Substitutions in a nanobody against a YfiR family protein

The target, a YfiR family protein from Catalimonadaceae: MLVFGFCAHAQSLDDYKQTQDQIHTIYLYNFSRYFVWPSTPQEEFVIGVMGQHSIAEEIKKMAEVKTVAGKPIIVKTYNSPQDVDPSCRIIFIPHENSFWLSEVLAVTRDKPVLVVSSKPGLGKFGSLLNFIAYQGKITFEINEDAIQNRQLKFAQQIKAIGRLL

The starting binder, a 121-residue nanobody: QVQLVESGGGLVQAGDSLRLSCAASGLTFSDRGMGWFRQAPGREREFVASILDWVTLTYGTDSVKGRFAISRDNAKNTMYLQMNSLKPEDTAVYYCAADRGDLGILEYVYWGQGTQVTVSS

Folding the sequences together gives this model.
């Protein structure tokens, strides 16, 4: 007898796709506040999105009213890993573009780029942060070793709302 | 020192509307997330809606979807919950809440005492 697997509580969260983009954007803003990048000055805080995705609009709405350490937030869409600007601070990989994870990790290797994915299991495949559904809520996995290998640090508050691997 | 005070609750009939208000002192709404929660007897407290400066977020159960709207008036330091087409299932104590204004947009740390909403059939 096949047991119908519980794939996660993604169906309750997917009922409102706009709501999921909003929640992910809230998290991305918090990551921009509570991660610490090496002190190389940049005039903009760049959030990259891998591929065309509706979240880019939500991030732009946030960027109209928020800054990071006094710097404007700039949203860039990359249509392939080869297009990624290595000065990007955060790169978000939407679930449907998860096949790019290993290549995005490779082109950003040795750079302080916070790679954030959104498909179950990707934390164990090297993503620094990975959104998951847990107990009917959106949360994220934290790959602490991968983060430290990119010379990134984060505030203890991130551990309180995420899940260490 | 921080005080959140809900008002506008009461006894109404199914199909009626109510508007709840949350007045704040000791904090400013414009620089933090605010939200509404509710708790029916014998149940866990549940999220209803929240508002930030760029987004309005409503938890997506069918029971509140499209019937409840959150808004705020920053000049009056007041948040509102407009509740339309009320059902007996909406009977609960309604709480307003505020985050800390730093990392707490998903963690609410300030709470009001609650206002009772009772919807009779």
């Amino acid at each position: 007898m096949l047991v119908f697997g519980f794939c996660a509580h993604a169906q309750s969260l997917d009922d409102y796709k706009q709501t999921q983009d909003q929640i992910h954007t809230i998290y991305l803003y918090n990551f921009s506040r509570y991660f610490v990048w090496p002190s190389t000055p940049q005039e903009e805080f760049v959030i990259g999105v891998m591929g065309q995705h509706s979240i880019a609009e939500e991030i732009k709405k946030m960027a109209e009213v928020k800054t990071v350490a006094g710097k404007p937030i700039i949203v860039k869409t990359y249509n392939s890993p080869q297009d990624v600007d290595p000065s990007c601070r955060i790169i978000f990989i939407p679930h449907e573009n998860s096949f790019w994870l290993s290549e995005v990790l490779a082109v950003t290797r040795d750079k302080p780029v916070l790679v954030v994915s959104s498909k179950p299991g990707l934390g164990k495949f090297g993503s620094l942060l990975n959104f998951i559904a847990y107990q009917g809520k959106i949360t994220f996995e934290i790959n602490e070793d991968a983060i430290q290998n990119r010379q990134l640090k984060f505030a203890q508050q991130i551990k309180a709302i995420g899940r260490l691997l | 020192q921080v005080q959140l005070v809900e008002s506008g609750g009461g006894l109404v009939q199914a199909g009626d509307s109510l508007r709840l208000s949350c007045a704040a002192s000791g904090l400013t709404f414009s620089d933090r997330g605010m939200g509404w929660f509710r708790q029916a007897p014998g149940r866990e407290r549940e999220f209803v809606a929240s508002i930030l400066d760029w987004v309005t977020l409503t938890y997506g159960t069918d029971s509140v979807k499209g019937r409840f709207a959150i808004s705020r008036d920053n000049a009056k330091n007041t948040m509102y919950l407009q509740m339309n087409s009320l059902k007996p299932e909406d009977t609960a104590v309604y709480y307003c809440a505020a985050d800390r204004g730093d990392l707490g947009i998903l963690e609410y740390v300030y709470w009001g005492q609650g206002t009772q909403v009772t919807v009779s059939s």

The starting site lay mainly on target helices. From the binder's CDR2 loop, W54 rested against target T25, I26, Y29, K61, M62, V65 and K66, while its CDR3 loop covered target I26, Y27, N30, R33, Y34 and Q157. Numbering is sequential along each chain and follows no antibody scheme. Every structure and binding outcome here was computed, not measured. Each round altered the working design, meaning the best binder so far.

Round 1 tried T58P in CDR2, where the threonine had no lasting contact with the target. The variant's predicted affinity seemed about the same as the starting design's, so it was not kept. The proline lay against target D15 and T19, but binder D62 also came near D15, and repulsion between the two acids may have offset the packing.

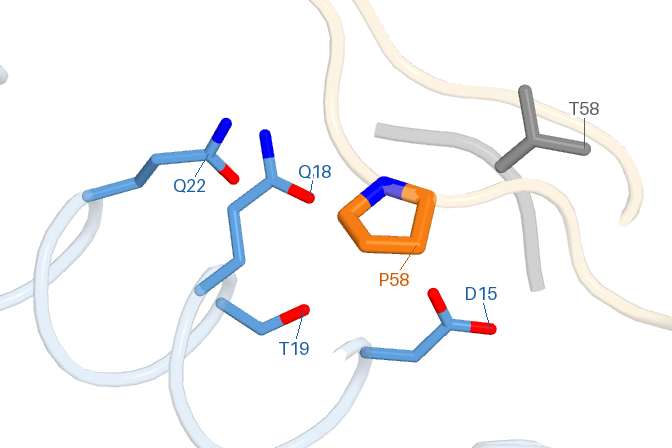
T58P, with the old side chain gray, the new one orange, and target D15, Q18, T19 and Q22 blue. These views use one predicted model apiece and draw its polar contacts as dashes; the text goes by what most predictions agree on, which may be fewer bonds.

Round 2 made D102G+Y108D in CDR3. D102 had backbone hydrogen bonds with target R33 and Y34, while Y108 had no consistent partner. The modelled complex appeared less stable than the working design's. No reliable pose emerged, so contacts could not show which substitution was responsible.

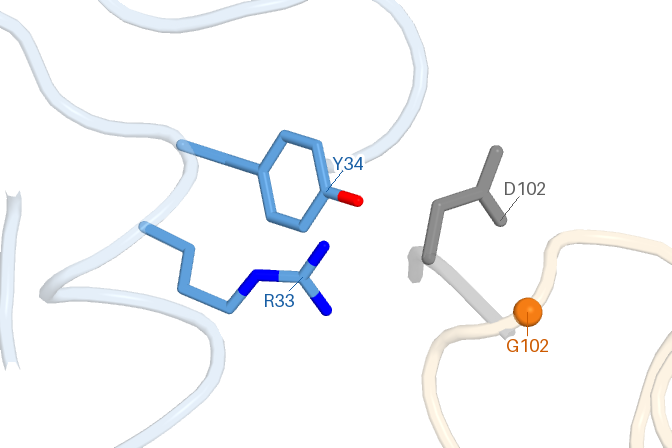
D102G, overlaid on the earlier pose, with target R33 and Y34.

Round 3 tested Y59R at a CDR2 tyrosine that only grazed target G136. The predicted effect on binding was neutral, and the working design stood. The arginine found no stable partner, although the binder shifted and its V55 reached target I26. Position 59 probably contributed little.

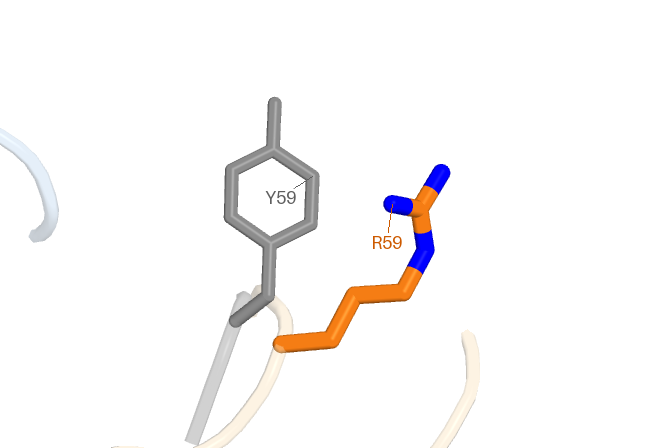
Y59R, with no target residue near enough to draw.

Round 4 introduced L103P in CDR3. The leucine had nestled against target N30, Y34 and Q157, with a backbone hydrogen bond to Y34. Swapped into the working design, proline severely impaired predicted binding. The binder could not be placed reliably. Proline restricts the backbone and lacks an amide hydrogen, so it may have disturbed the loop's shape as well as its packing.

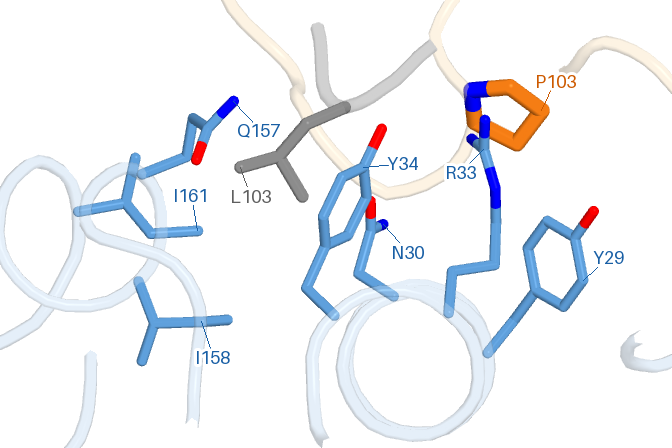
L103P, overlaid on the earlier pose, with target N30, Y34 and Q157.

Round 5 combined Y59R+E107F. Y59 had brushed target G136, and E107 in CDR3 had no regular contact. Predicted affinity was higher, and this became the working design. In a shifted pose, F107 met target Y34, Q157 and I161, and binder L57 reached target I26. Binder G104 and I105 gained backbone hydrogen bonds to target Y34 and N30, respectively. Since Y59R alone had been neutral, the gain probably came from the new ring covering a largely nonpolar patch.

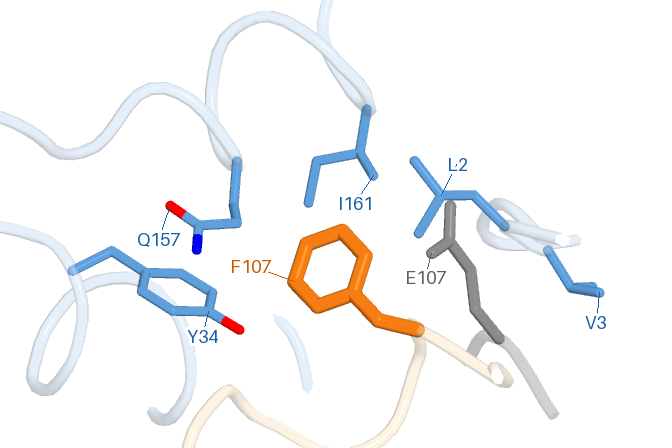
E107F with target Y34, Q157 and I161.

Round 6 made V55I+L57D in CDR2, where V55 touched target Q22 and L57 touched target F6, Q22 and I26. Carrying both, the modelled complex appeared far less stable. It had no dependable pose. A charge beside nonpolar side chains is a plausible cause, but the bulkier isoleucine could also have mattered.

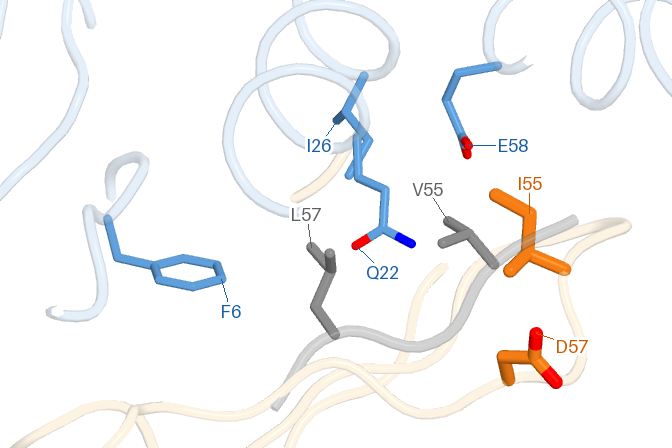
V55I+L57D, overlaid on the earlier pose, with target F6, Q22, I26 and E58.

Round 7 replaced two aspartates through D53T+D102S. D53 in CDR2 had leaned on target V65 and K66, forming a salt bridge with the lysine, and D102 had a backbone hydrogen bond to target R33. The computed effect on binding was strongly negative. No convincing pose remained. Removing two acids near basic target residues may have been costly, though this round could not separate them.

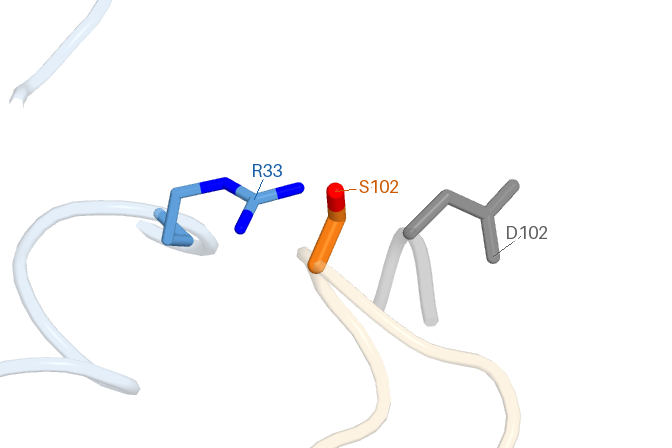
D102S, overlaid on the earlier pose, with target R33.

Round 8 tried L52R+V109I. L52 in CDR2 sat against target I26, and V109 in CDR3 skimmed target M1 and L2. Placed in the working design, the pair impaired predicted binding. R52 still touched I26, while I109 had no firm contact. The binder moved, and its D31 gained salt bridges to target R33 and K66, but its D53, L57 and G104 each lost an interaction. The rearrangement apparently cost more than it supplied, with neither substitution isolated as the cause.

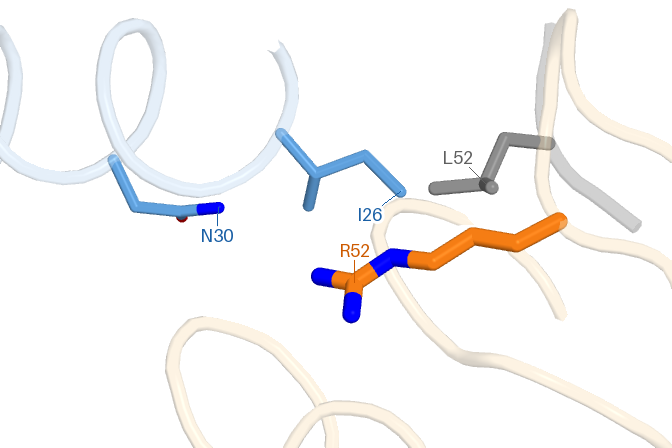
L52R with target I26 and N30.

Round 9 tested D102G alone, at the aspartate with the backbone hydrogen bond to target R33. Predicted affinity was lower than the working design's. The pose changed, and the glycine only brushed target N30, R33 and Y34. Glycine may have loosened the loop while also removing a negative charge near the arginine.

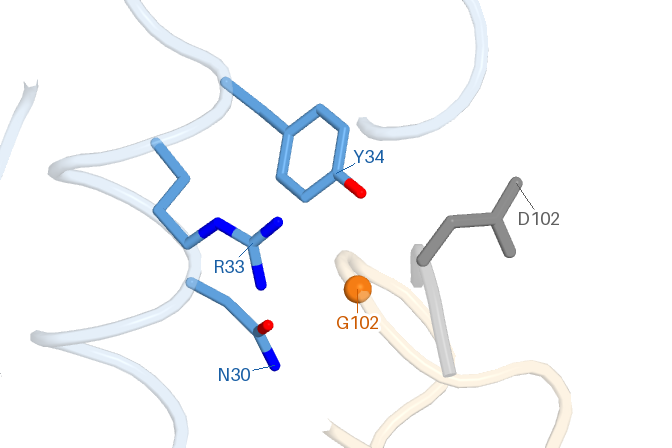
D102G with target N30, R33 and Y34.

Round 10 made D53L, replacing the residue that touched target V65 and paired with target K66. The modelled complex appeared much less stable. The leucine lay against target Y29 instead, and in the altered pose binder W54 lost target K61. Leucine is close to aspartate in size but uncharged, which suggests that the salt bridge helped position CDR2.

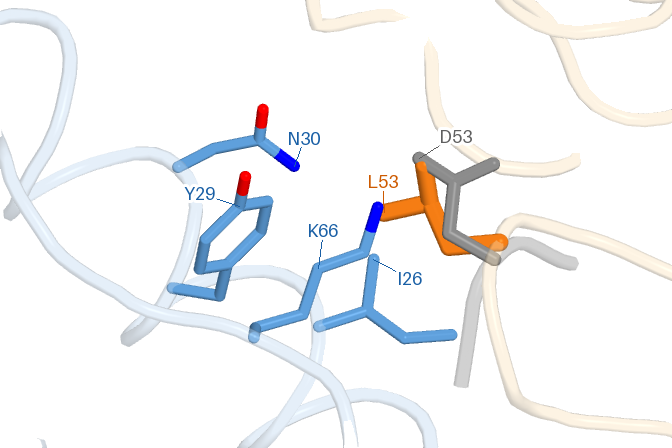
D53L with target I26, Y29, N30 and K66.

Round 11 introduced Y108E, where the tyrosine lightly touched target M1, L2 and V3. The predicted effect on binding was strongly positive, and the substitution was carried forward. The glutamate had no persistent target contact, but the binder resettled. Its D102 gained a salt bridge to target R33 and a hydrogen bond to target Y34, and its T61 reached target H9, while some other contacts lapsed. The benefit seems indirect, and the contacts do not explain the movement.

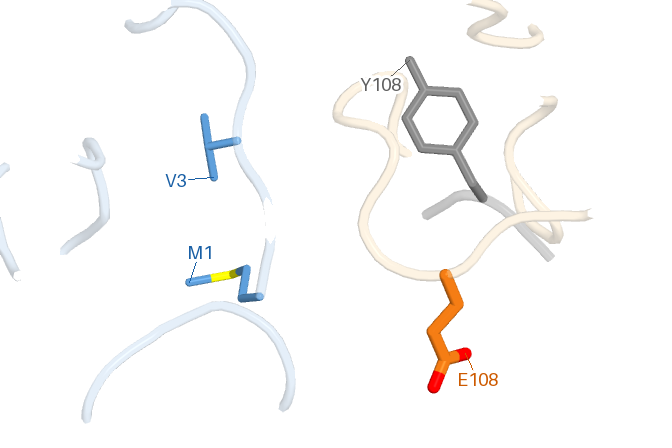
Y108E with target M1 and V3.

Round 12 tried G104L at a CDR3 glycine that scarcely reached target I26. Swapped in, leucine boosted predicted binding and joined the working design. It settled against target Y29, while binder L57 gained target I23 and binder T61 left target H9. A nonpolar side chain probably covered aromatic surface that glycine had left exposed.

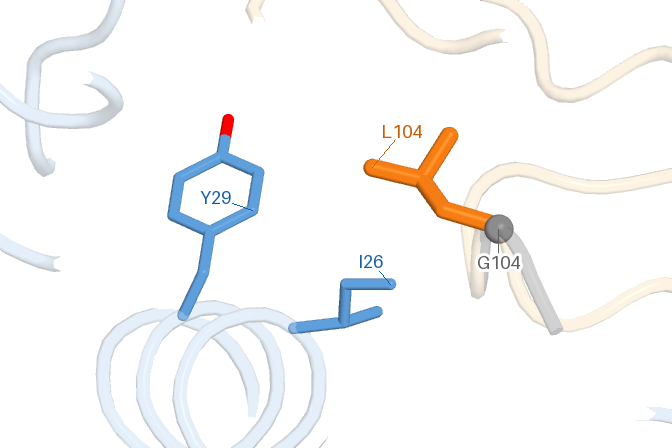
G104L with target I26 and Y29.

Round 13 made L106D in CDR3, where the leucine rested on target V3. The variant's computed affinity was far lower. The aspartate only grazed target M1 and L2, and a salt bridge from binder D31 to target K66 disappeared, as did binder D102's backbone bond to target R33. A carboxylate is costly to remove from water and probably suited this greasy segment poorly.

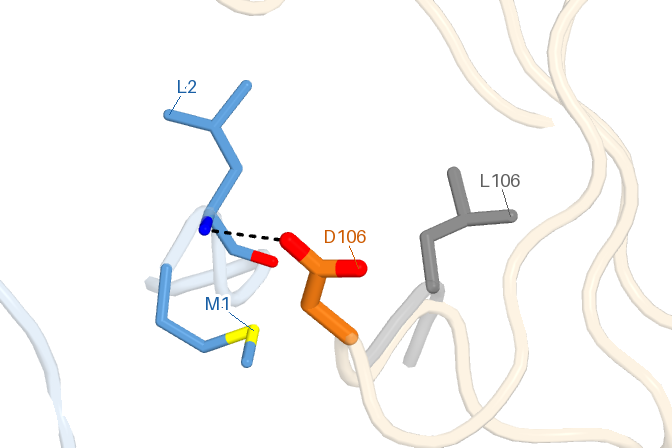
L106D with target M1 and L2.

Round 14 tested L57V, shortening a side chain that touched target F4 and I23. With valine, the modelled complex appeared less stable. V57 made only marginal contact with target Q22, and binder W54 lost target K61. Although binder L106 picked up target F4, position 57 seemed to need leucine's reach.

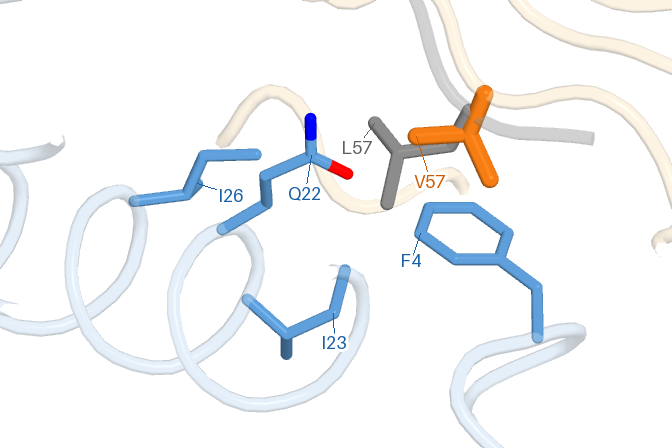
L57V with target F4, Q22, I23 and I26.

Round 15 introduced V55S at the valine lying against target Q22. The predicted effect on binding was sharply negative. The serine hydrogen-bonded to target Q22 and E58, and binder W54 and T56 gained hydrogen bonds too. However, the shifted pose separated W54 from target Y29 and binder D31 from target K66. New hydrogen bonds often just replace bonds to water, so they probably could not repay these losses.

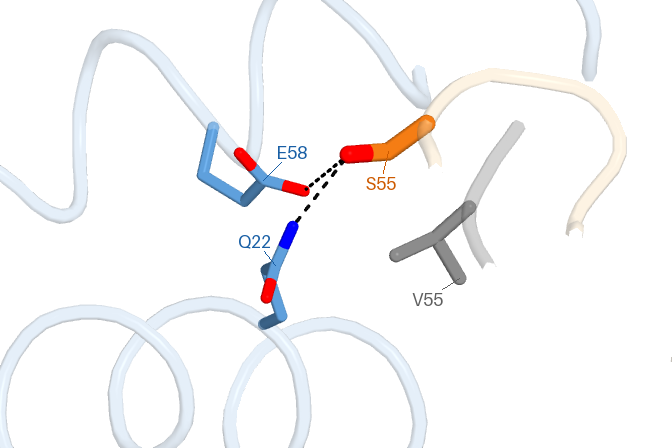
V55S with target Q22 and E58.

Round 16 combined I105D+F107Y in CDR3. I105 had sat among target F4, Y27 and I161, and F107 against target M1, A160 and I161. Together, the substitutions greatly impaired predicted binding. No trustworthy pose was found. Aspartate in a hydrophobic cluster is the likelier cause, but neither change was tested alone.

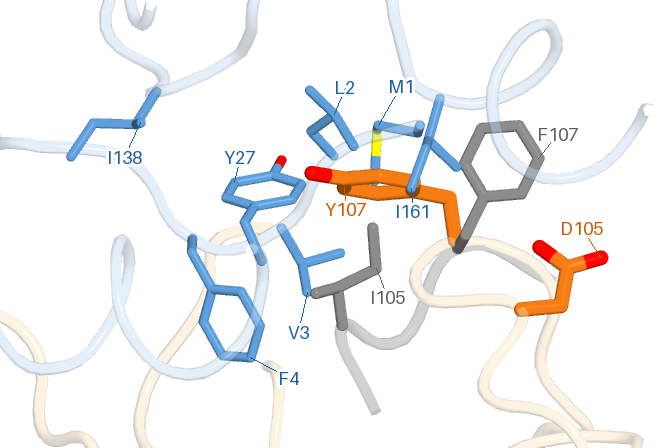
I105D+F107Y, overlaid on the earlier pose, with target M1, F4, Y27 and I161.

Round 17 tried F107H at the same ring beside target M1, A160 and I161. Predicted affinity seemed about equal, and the working design kept phenylalanine. Histidine retained only the I161 contact, suggesting that a ring against this residue supplied most of the position's value.

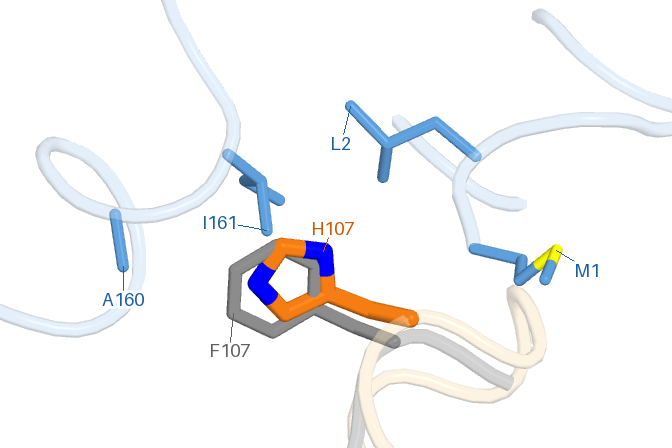
F107H with target M1, L2, A160 and I161.

Round 18 made L103Y. The leucine had contacted target Y34, Q157 and I161, with a backbone hydrogen bond to target N30. Carrying tyrosine, the modelled complex appeared less stable. Y103 kept the hydrogen bond and the Q157 and I161 contacts, but both it and binder D102 lost their packing against Y34. The larger ring probably fitted this space less well.

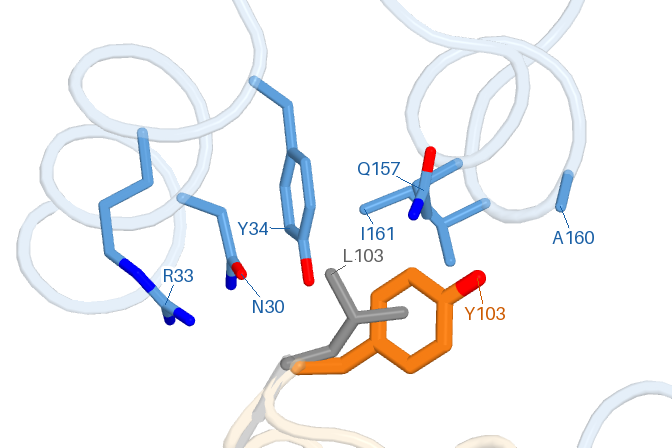
L103Y with target N30, Y34, Q157 and I161.

The best design overall came from round 12, carried Y59R+G104L+E107F+Y108E, and was predicted to bind far better than the start.

Its sequence: QVQLVESGGGLVQAGDSLRLSCAASGLTFSDRGMGWFRQAPGREREFVASILDWVTLTRGTDSVKGRFAISRDNAKNTMYLQMNSLKPEDTAVYYCAADRGDLLILFEVYWGQGTQVTVSS

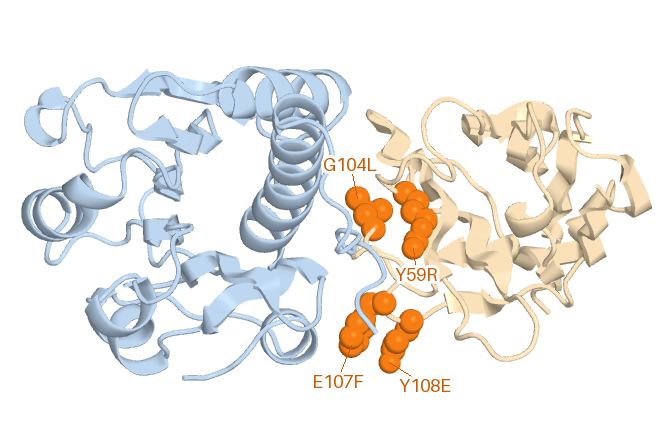
The whole final complex, with the target pale blue, the binder pale orange and the side chains changed from the start as orange spheres.

For this target, the predictions favor a broad hydrophobic surface flanked by matched charges. In CDR2, that means W54 spread over the target helices, L52 on target I26, a nonpolar V55 beside target Q22, and a leucine at 57 to reach target F4 and I23. In CDR3, they favor leucine at 103 against target Y34 and at 104 against target Y29, nonpolar I105 and L106 toward target F4 and V3, and a phenylalanine or histidine ring at 107 against target I161.

They also favor aspartates at binder 53 and 102, paired with target K66 and R33, and glutamate at 108, apparently for an indirect effect on the pose. They disfavor acids in the hydrophobic patch, proline or tyrosine at 103, glycine at 102, and trading the packing at 55 for hydrogen bonds.